Designing a nanobody against a protein tyrosine phosphatase

The target, a protein tyrosine phosphatase or one domain of it, had this sequence: MPPIRVLFVCAKNQWRSPTAAAIYQNDARLTVRSAGLSPQSRCVVSAKLLAWADLVMVMENRHAARLRERFRAEMELPEIVSLDIPDDFPFMDATLIDLLRSAVEIQLDDWLAS

The starting nanobody had this sequence: QVQLVESGGGLVQAGGSLRLSCAASGYTFSIFFMGWYRQAPGKERELVAGIFIDDGTPYYADSVKGRFTISRDNAKNTVYLQMNSLKPEDTAVYYCAAFSYLLSLVIYWGQGTQVTVSS

Predicted starting complex, target first:
């Protein structure tokens, strides 16, 4: 089975989504990328990135709403789920890693079960 | 198993420099990221600098950019943190961490080395 293409999205692509991508980069189940909604992001979310993704994992529900608002008229969106990770943590914070592992594994179990 | 040994901490005056080293031994094949975390009293442990093993890409926390440099010696499985222009706010215990992925993600921690910057 080919790896699931997962795009992690947060506001600025600075802490939460790059941490998720880093900790899953060697997981054989996934091919991962990260992006941000802000134009100041290192990698800004685009229609091309969304078209690449099988599954989008956003950090907060408002990020999902923002993605749908910006892109739904332009393209058919991939499945978008929220991990519900607050913006309280710097890059590779140990607590953030624990939260991300728990939330991401739930979403992967749901994906693989469908 | 991976063992990490830190060295190079100590007491230094503000504006001074220190060089930390972290040597990894044991089963190091699956390490993909090594870095330095620090913890000051009453604060959470935070990543200061790290380096991805496959391409050497470094990361720095904003508070240390331009002052600290991370580097590695792959032949020795050792990473170094050159800390210049030290400030009292840099005072903390510095921990080396190695991120390993074999069957799952495992994070190995060193025992820590104290860095104290006097004003």
């Amino acid at each position: 089975m080919p790896p699931i293409r997962v795009l992690f999205v947060c506001a600025k692509n600075q802490w939460r989504s790059p941490t998720a991508a880093a900790i899953y980069q060697n997981d054989a189940r996934l091919t991962v990328r990260s992006a941000g909604l802000s134009p100041q992001s290192r990698c800004v979310v685009s229609a091309k990135l969304l078209a690449w993704a099988d599954l989008v994992m956003v950090m907060e529900n408002r990020h999902a709403a923002r993605l749908r608002e910006r892109f739904r008229a332009e393209m058919e969106l991939p499945e978008i789920v929220s991990l519900d990770i607050p913006d309280d943590f710097p890059f590779m914070d140990a607590t953030l890693i624990d939260l991300l592992r728990s939330a991401v594994e739930i979403q992967l179990d749901d994906w693989l079960a469908s | 198993q991976v063992q990490l040994v830190e060295s190079g901490g100590g007491l230094v005056q503000a504006g001074g420099s220190l060089r930390l080293s972290c040597a990894a031994s044991g089963y190091t094949f699956s390490i993909f990221f090594m870095g330095w975390y620090r913890q000051a009293p009453g604060k959470e442990r935070e990543l200061v600098a790290g380096i991805f093993i496959d391409d050497g890409t470094p990361y720095y926390a904003d508070s240390v950019k331009g002052r600290f440099t991370i580097s590695r010696d792959n032949a020795k499985n050792t990473v170094y943190l050159q800390m210049n222009s030290l400030k009292p706010e840099d005072t903390a215990v510095y921990y080396c961490a190695a991120f390993s992925y074999l069957l799952s993600l495992v994070i190995y921690w060193g025992q820590g080395t104290q860095v104290t910057v006097s004003s």

The site on the target combined helices and loops. Its helical residues were Ala22, Ile23, Tyr24 and Gln25 in one stretch, and Ala94, Ile97, Asp98, Arg101 and Glu105 in another. Loops supplied Trp15, the polar run of Asn26, Asp27, Ala28 and Arg29, and Phe91, Met92 and Asp93. Residues are numbered sequentially along each chain, with no antibody numbering scheme.

All structures and outcomes here were computed, with the effect of each change inferred from a predicted complex and never measured. Each variant was compared with the working design, meaning the best one up to that point. At first this was the starting nanobody, which could not be placed on the target with confidence.

The first variant changed serine 104 to glycine in CDR3, the nanobody's third binding loop, and was predicted to be harmful. Glycine removes the side chain and lets the backbone adopt more shapes, which can ease a tight turn but can also loosen a loop. Neither version had a reliable placement, so there were no contacts to explain the result. Serine stayed.

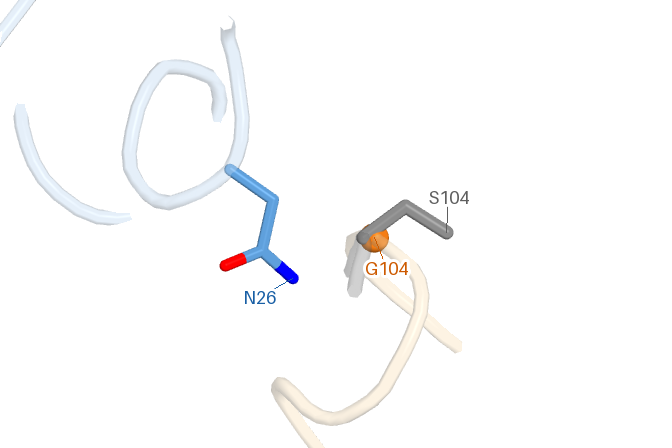
Serine 104 to glycine near target Asn26, with the old binder laid onto the new pose, the old side chain in gray, the new in orange and target residues in blue. Only one of the repeated predictions is pictured each time, with dashes for its possible hydrogen bonds; only those that persist from model to model count as bonds in the text.

Changing tyrosine 101 to arginine, also in CDR3, was predicted to be helpful. The nanobody now settled into a definite position. Its new arginine formed a salt bridge with target Asp27, hydrogen bonded to the backbone of Ile23 and lay against Asn26 and Asp27. A long, positively charged side chain can reach both a carboxylate and a backbone carbonyl, and this probably outweighed the nearby like charge of target Arg29. This variant became the working design.

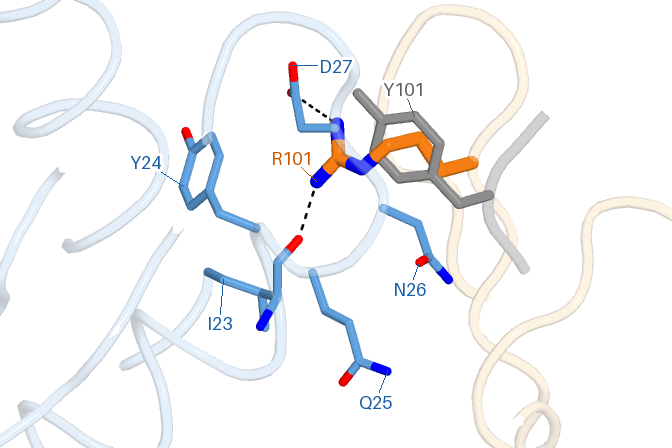
Tyrosine 101 to arginine, with target Ile23 through Asp27.

In CDR2, the substitution of phenylalanine 52 to alanine was predicted to be harmful. The ring had rested on target Ala22 and Gln25, and with only a methyl group in its place the complex became uncertain. A small residue such as Ala22 leaves room for a large partner to lie close to the helix, so the ring may have supplied needed contact area. Phenylalanine was kept.

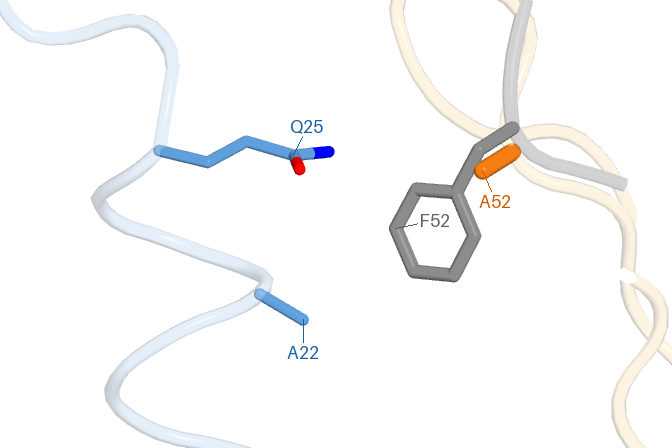
Phenylalanine 52 to alanine, with target Ala22 and Gln25.

Leucine 103 to arginine, in CDR3, was predicted to be very harmful. The leucine had made no consistent contact with the target, yet the variant lost its defined placement, so the contacts did not account for the result. An added positive charge near the binder's own Arg101 was one possible cause. The substitution was set aside.

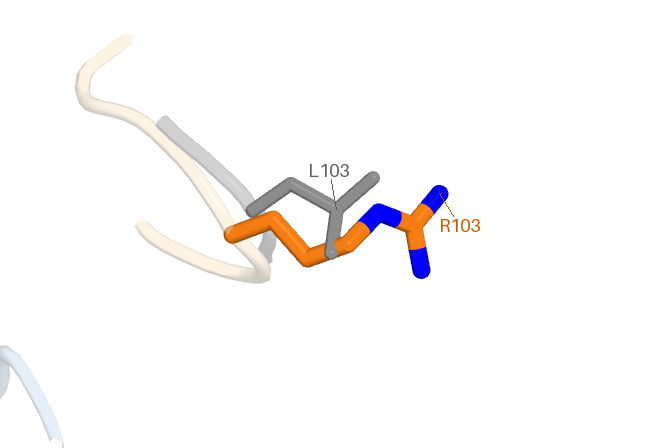
Leucine 103 to arginine, with no target residue close enough to be drawn.

The prediction for leucine 105 to phenylalanine, further along CDR3, was harmless, with about the same result as the working design. Leucine had packed against target Ile23 and Arg101, and its backbone had hydrogen bonded to that arginine. Phenylalanine preserved these interactions and also reached target Ile97. The patch apparently had room for either hydrophobic side chain, but the added contact brought no clear gain, and leucine remained.

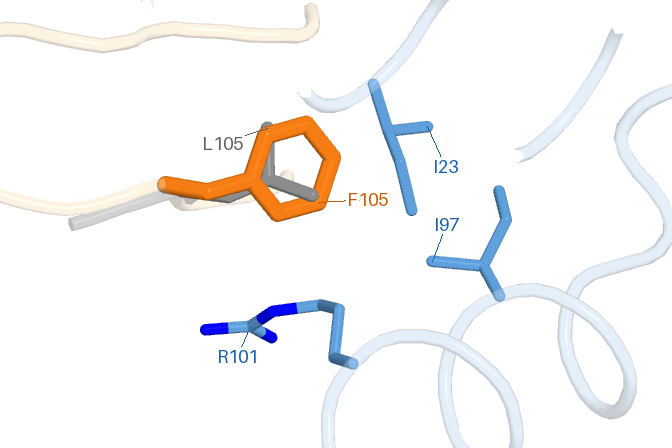
Leucine 105 to phenylalanine, with target Ile23, Ile97 and Arg101.

Phenylalanine 52 to tyrosine was predicted to be strongly harmful. The packing on target Ala22 and Gln25 gave way to an uncertain complex, although the only addition was a hydroxyl group. That group lengthens the ring and needs a hydrogen bond partner if buried, so it may have lacked either room or a partner. The working design was unchanged.

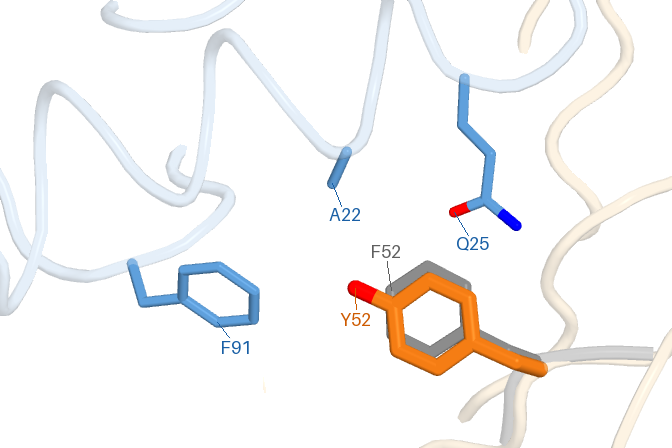
Phenylalanine 52 to tyrosine, laid onto the earlier design's pose, with target Ala22, Gln25 and Phe91.

Changing phenylalanine 52 to aspartate was predicted to be very harmful as well. A short, charged side chain replaced the ring that had covered target Ala22 and Gln25, and no dependable arrangement emerged. Neither target residue offers a positive charge to offset the cost of taking a carboxylate out of water, which plausibly added to the loss of packing. Aspartate was rejected.

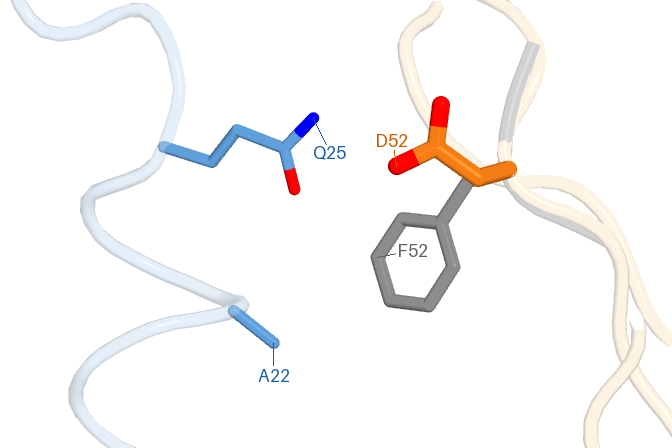
Phenylalanine 52 to aspartate, laid onto the earlier design's pose, with target Ala22 and Gln25.

The next variant combined phenylalanine 32 to valine, tyrosine 59 to serine, leucine 105 to threonine and isoleucine 107 to proline, and the set was predicted to be severely harmful. Phe32 in CDR1 had grazed target Ala22, Ile23, Gln25 and Asn26, while Tyr59 in CDR2 had leaned on Phe91. In CDR3, Leu105 had met target Ile23 and Arg101, and Ile107 had brushed Ile97. The variant had no clear placement. It trimmed side chains across the interface, and proline also restricts the backbone, but no single substitution could be blamed. None was kept.

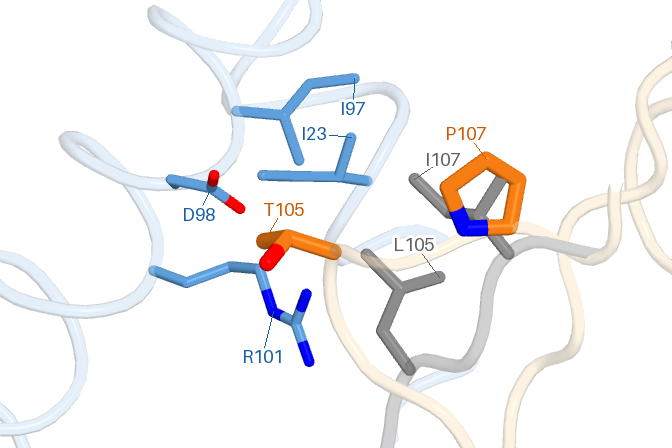
Leucine 105 to threonine and isoleucine 107 to proline, laid onto the earlier design's pose, with target Ile23, Ile97, Asp98 and Arg101.

For phenylalanine 52 to serine, the prediction was very harmful. Without the ring on target Ala22 and Gln25, the nanobody's position was again unresolved. Alanine, tyrosine, aspartate and serine had all fared worse than phenylalanine, suggesting that this spot needed both bulk and a nonpolar surface. Phenylalanine stayed.

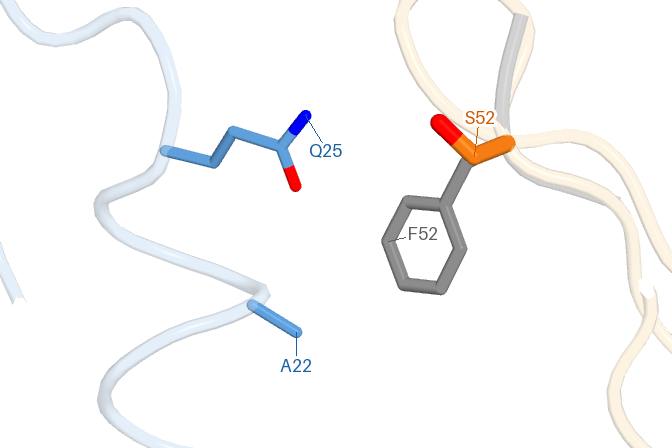
Phenylalanine 52 to serine, laid onto the earlier design's pose, with target Ala22 and Gln25.

On the binder's CDR3, arginine 101 to histidine was predicted to be harmful. Arginine had provided the salt bridge to target Asp27 and the hydrogen bond to the Ile23 backbone, whereas histidine left the complex poorly defined. Histidine is shorter and mostly uncharged at neutral pH, so, like the original tyrosine, it probably could not reproduce those interactions. Arginine was retained.

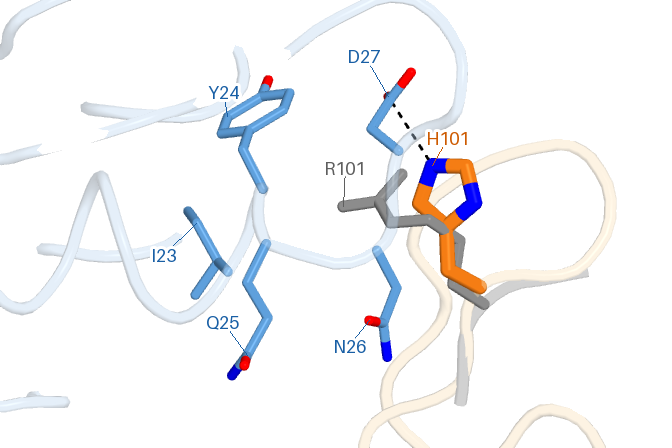
Binder arginine 101 to histidine, with target Ile23 through Asp27.

Phenylalanine 99 to leucine, near the start of CDR3, was predicted to be helpful. The ring had pressed on target Met92 and Ile97, while leucine only skimmed those residues and Ile23. The surrounding interface shifted too. Binder Phe32 now packed on target Ile23, Phe52 exchanged Gln25 for Phe91, and framework Trp109 met Ala94. Framework Leu47 lost its contact with target Met92, and Glu44 was no longer near the like charge of target Asp93. The smaller side chain may have let the whole nanobody sit more comfortably. This variant became the working design.

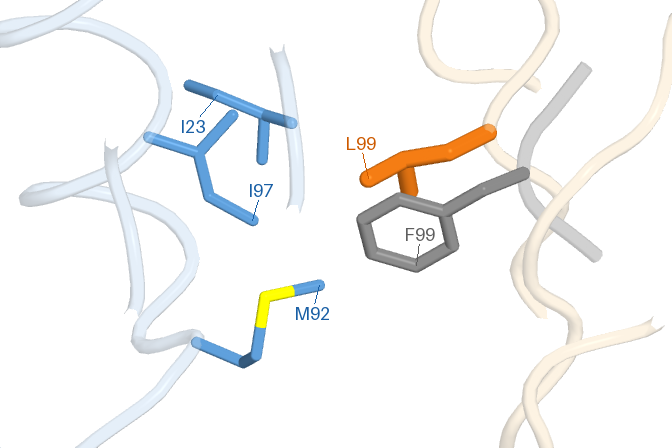
Phenylalanine 99 to leucine, with target Ile23, Met92 and Ile97.

Taking leucine 99 to tyrosine was predicted to be strongly harmful. The light contacts with target Ile23, Met92 and Ile97 were lost along with any confident placement. Tyrosine restored the bulk of phenylalanine and added a polar group among hydrophobic neighbors. The order of leucine, then phenylalanine, then tyrosine was consistent with a cramped, nonpolar space. Leucine was kept.

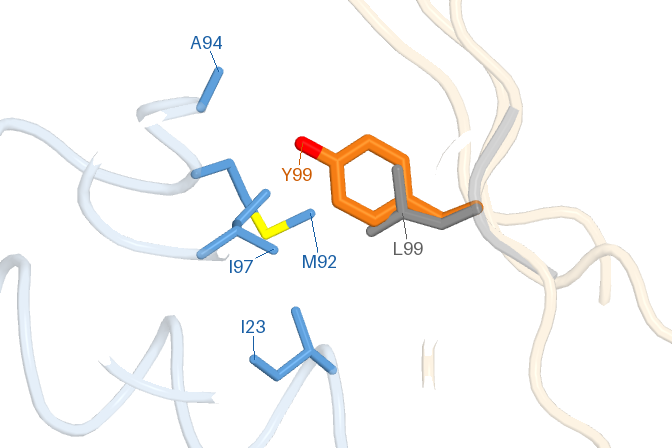
Leucine 99 to tyrosine, laid onto the earlier design's pose, with target Ile23, Met92, Ala94 and Ile97.

Phenylalanine 32 to valine, phenylalanine 52 to tyrosine, leucine 105 to glutamine and isoleucine 107 to glutamine were made together and were predicted to be very harmful. In the working design, Phe32 had lain against target Ile23 and Asn26, Phe52 against Ala22 and Phe91, Leu105 against Ile23 and Arg101, and Ile107 against Ile97. The variant found no settled position, perhaps because these nonpolar contacts were all made smaller or more polar at once. Tyrosine 52 had already been harmful alone, so little could be learned about the others. All were discarded.

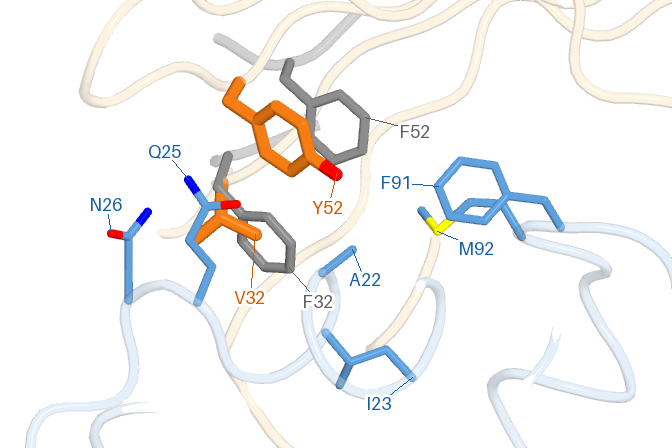
Phenylalanine 52 to tyrosine and phenylalanine 32 to valine, with target Ala22, Ile23, Gln25, Asn26, Phe91 and Met92.

Another variant combined arginine 101 to glycine, leucine 103 to arginine, serine 104 to glycine and leucine 105 to phenylalanine, all in CDR3, and was predicted to be very helpful. Glycine 101 made no lasting contact, giving up the salt bridge to target Asp27, the hydrogen bond to Ile23 and the packing on Tyr24 and Asp27, but also ending that position's like-charge encounter with Arg29. Positions 103 and 104, previously without steady partners, now engaged the target, with Arg103 lying along Arg29 and the Gly104 backbone hydrogen bonding to Asp27. Phe105 kept leucine's interactions with target Ile23 and Arg101 and added Tyr24 and Ile97. Elsewhere, binder Leu102 gained a backbone-to-backbone hydrogen bond with target Ala28, Ile107 reached target Arg101, and Phe52 left Phe91.

In earlier backgrounds, arginine 103 and glycine 104 had each been harmful alone, and phenylalanine 105 harmless. Together with glycine 101, they may have let the loop take a shape that presented its backbone to the target. The credit belonged to the combination, and all four were carried into the working design.

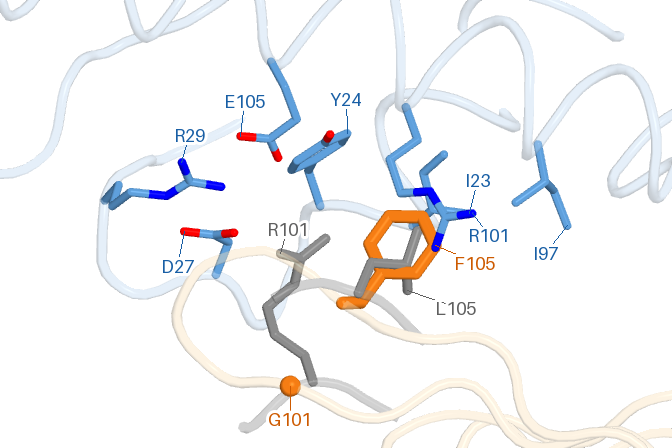
Binder leucine 105 to phenylalanine and arginine 101 to glycine, with target Ile23, Tyr24, Asp27, Arg29, Ile97, Arg101 and Glu105.

The combination of phenylalanine 32 to asparagine, phenylalanine 52 to leucine, leucine 99 to methionine and leucine 102 to alanine was predicted to be severely harmful. Phe32 had covered target Ile23, and Phe52 had covered Ala22 and Met92. Leu99 had lightly touched Ile23, Met92 and Ile97, and the Leu102 backbone had paired with Ala28. The variant could not be placed reliably. Losing both rings was a plausible cause, though the effects could not be separated. The working design stood.

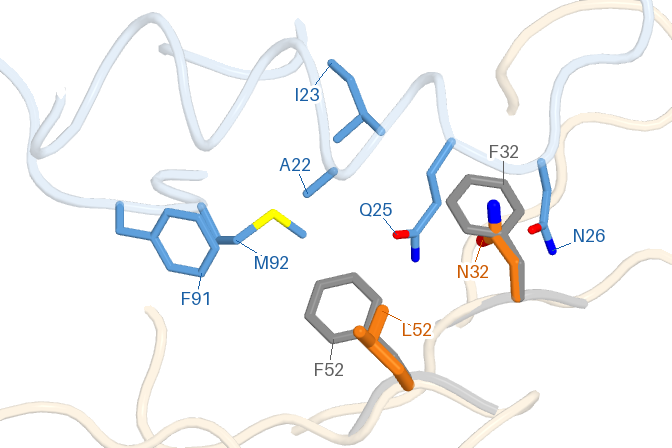
Phenylalanine 32 to asparagine and phenylalanine 52 to leucine, laid onto the earlier design's pose, with target Ala22, Ile23, Gln25, Asn26, Phe91 and Met92.

A variant carrying phenylalanine 32 to methionine, leucine 102 to phenylalanine, arginine 103 to histidine and glycine 104 to tyrosine was predicted to be very harmful. It still had a defined position, so the changes could be traced. Residue 32 moved from target Ile23 to Gln25 and Asn26. Phe102 lost the backbone pairing with Ala28 and only grazed Asp27, and Tyr104 lost the hydrogen bond to Asp27 and only brushed target Arg101. His103 stayed against Arg29 and gained a backbone hydrogen bond to it. Binder Tyr37, Phe52 and Ile107 lost their packing on target Ala94, Met92 and Arg101, respectively. The bulkier loop may have been unable to lie as closely, but no substitution was isolated, and none was adopted.

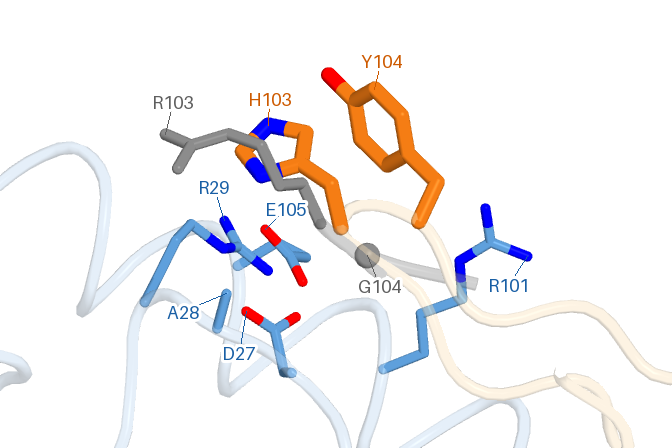
Arginine 103 to histidine and glycine 104 to tyrosine, with target Asp27, Ala28, Arg29, Arg101 and Glu105.

On its own, phenylalanine 32 to leucine was predicted to be strongly harmful. The ring had packed on target Ile23, and with leucine the complex became uncertain. Since leucine is also hydrophobic, the ring's size or flat shape probably mattered, either against the target or in supporting the binder's own loops. Phenylalanine remained.

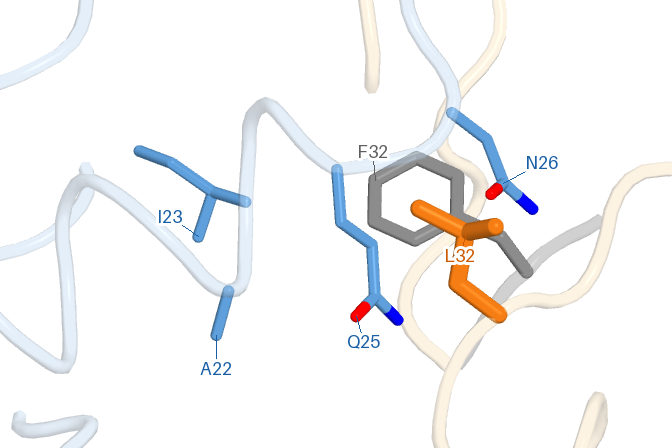
Phenylalanine 32 to leucine, with target Ala22, Ile23, Gln25 and Asn26.

The best design overall carried Leu99, Gly101, Arg103, Gly104 and Phe105. It was predicted to be far better than the start and had a confidently modelled interface. Its sequence was: QVQLVESGGGLVQAGGSLRLSCAASGYTFSIFFMGWYRQAPGKERELVAGIFIDDGTPYYADSVKGRFTISRDNAKNTVYLQMNSLKPEDTAVYYCAALSGLRGFVIYWGQGTQVTVSS

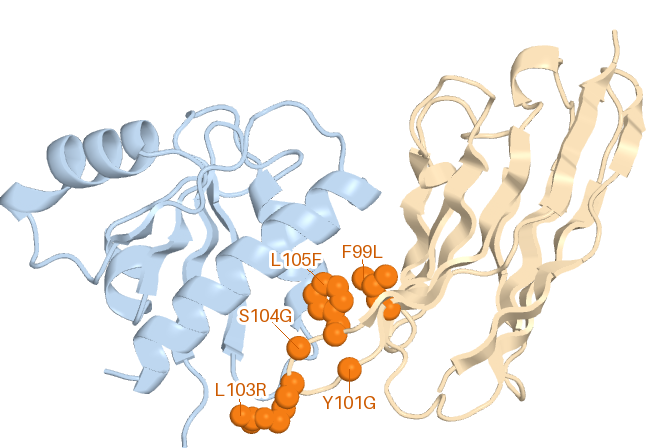
The whole final complex, with the target in pale blue, the binder in pale orange and the side chains that differ from the start as orange spheres.

For this target, the predictions favored broad hydrophobic coverage. Binder Phe32 on target Ile23 and Phe52 on Ala22 and Met92 tolerated none of the replacements tried. Position 105 suited a large nonpolar side chain, with phenylalanine spanning target Ile23, Tyr24, Ile97 and Arg101, while position 99 preferred leucine to an aromatic ring. Around these, binder Phe33 met target Met92, Tyr59 met Phe91 and Ile107 met Arg101. The framework contributed too, with Tyr37 and Trp109 on target Ala94 and a hydrogen bond from Tyr37 to the Met92 backbone.

At the polar edge, the predictions favored a CDR3 with glycines at 101 and 104 and arginine at 103, taken as a set, and with backbone hydrogen bonds from binder residues 102, 104 and 105 to target Ala28, Asp27 and Arg101. That arrangement did better than the one built on a salt bridge to Asp27. The changes to avoid, by these predictions, were replacing the ring at 32, putting small or polar residues at 52, putting tyrosine at 99 and, less certainly, making 105 and 107 polar or crowding 102 and 104 with aromatic rings.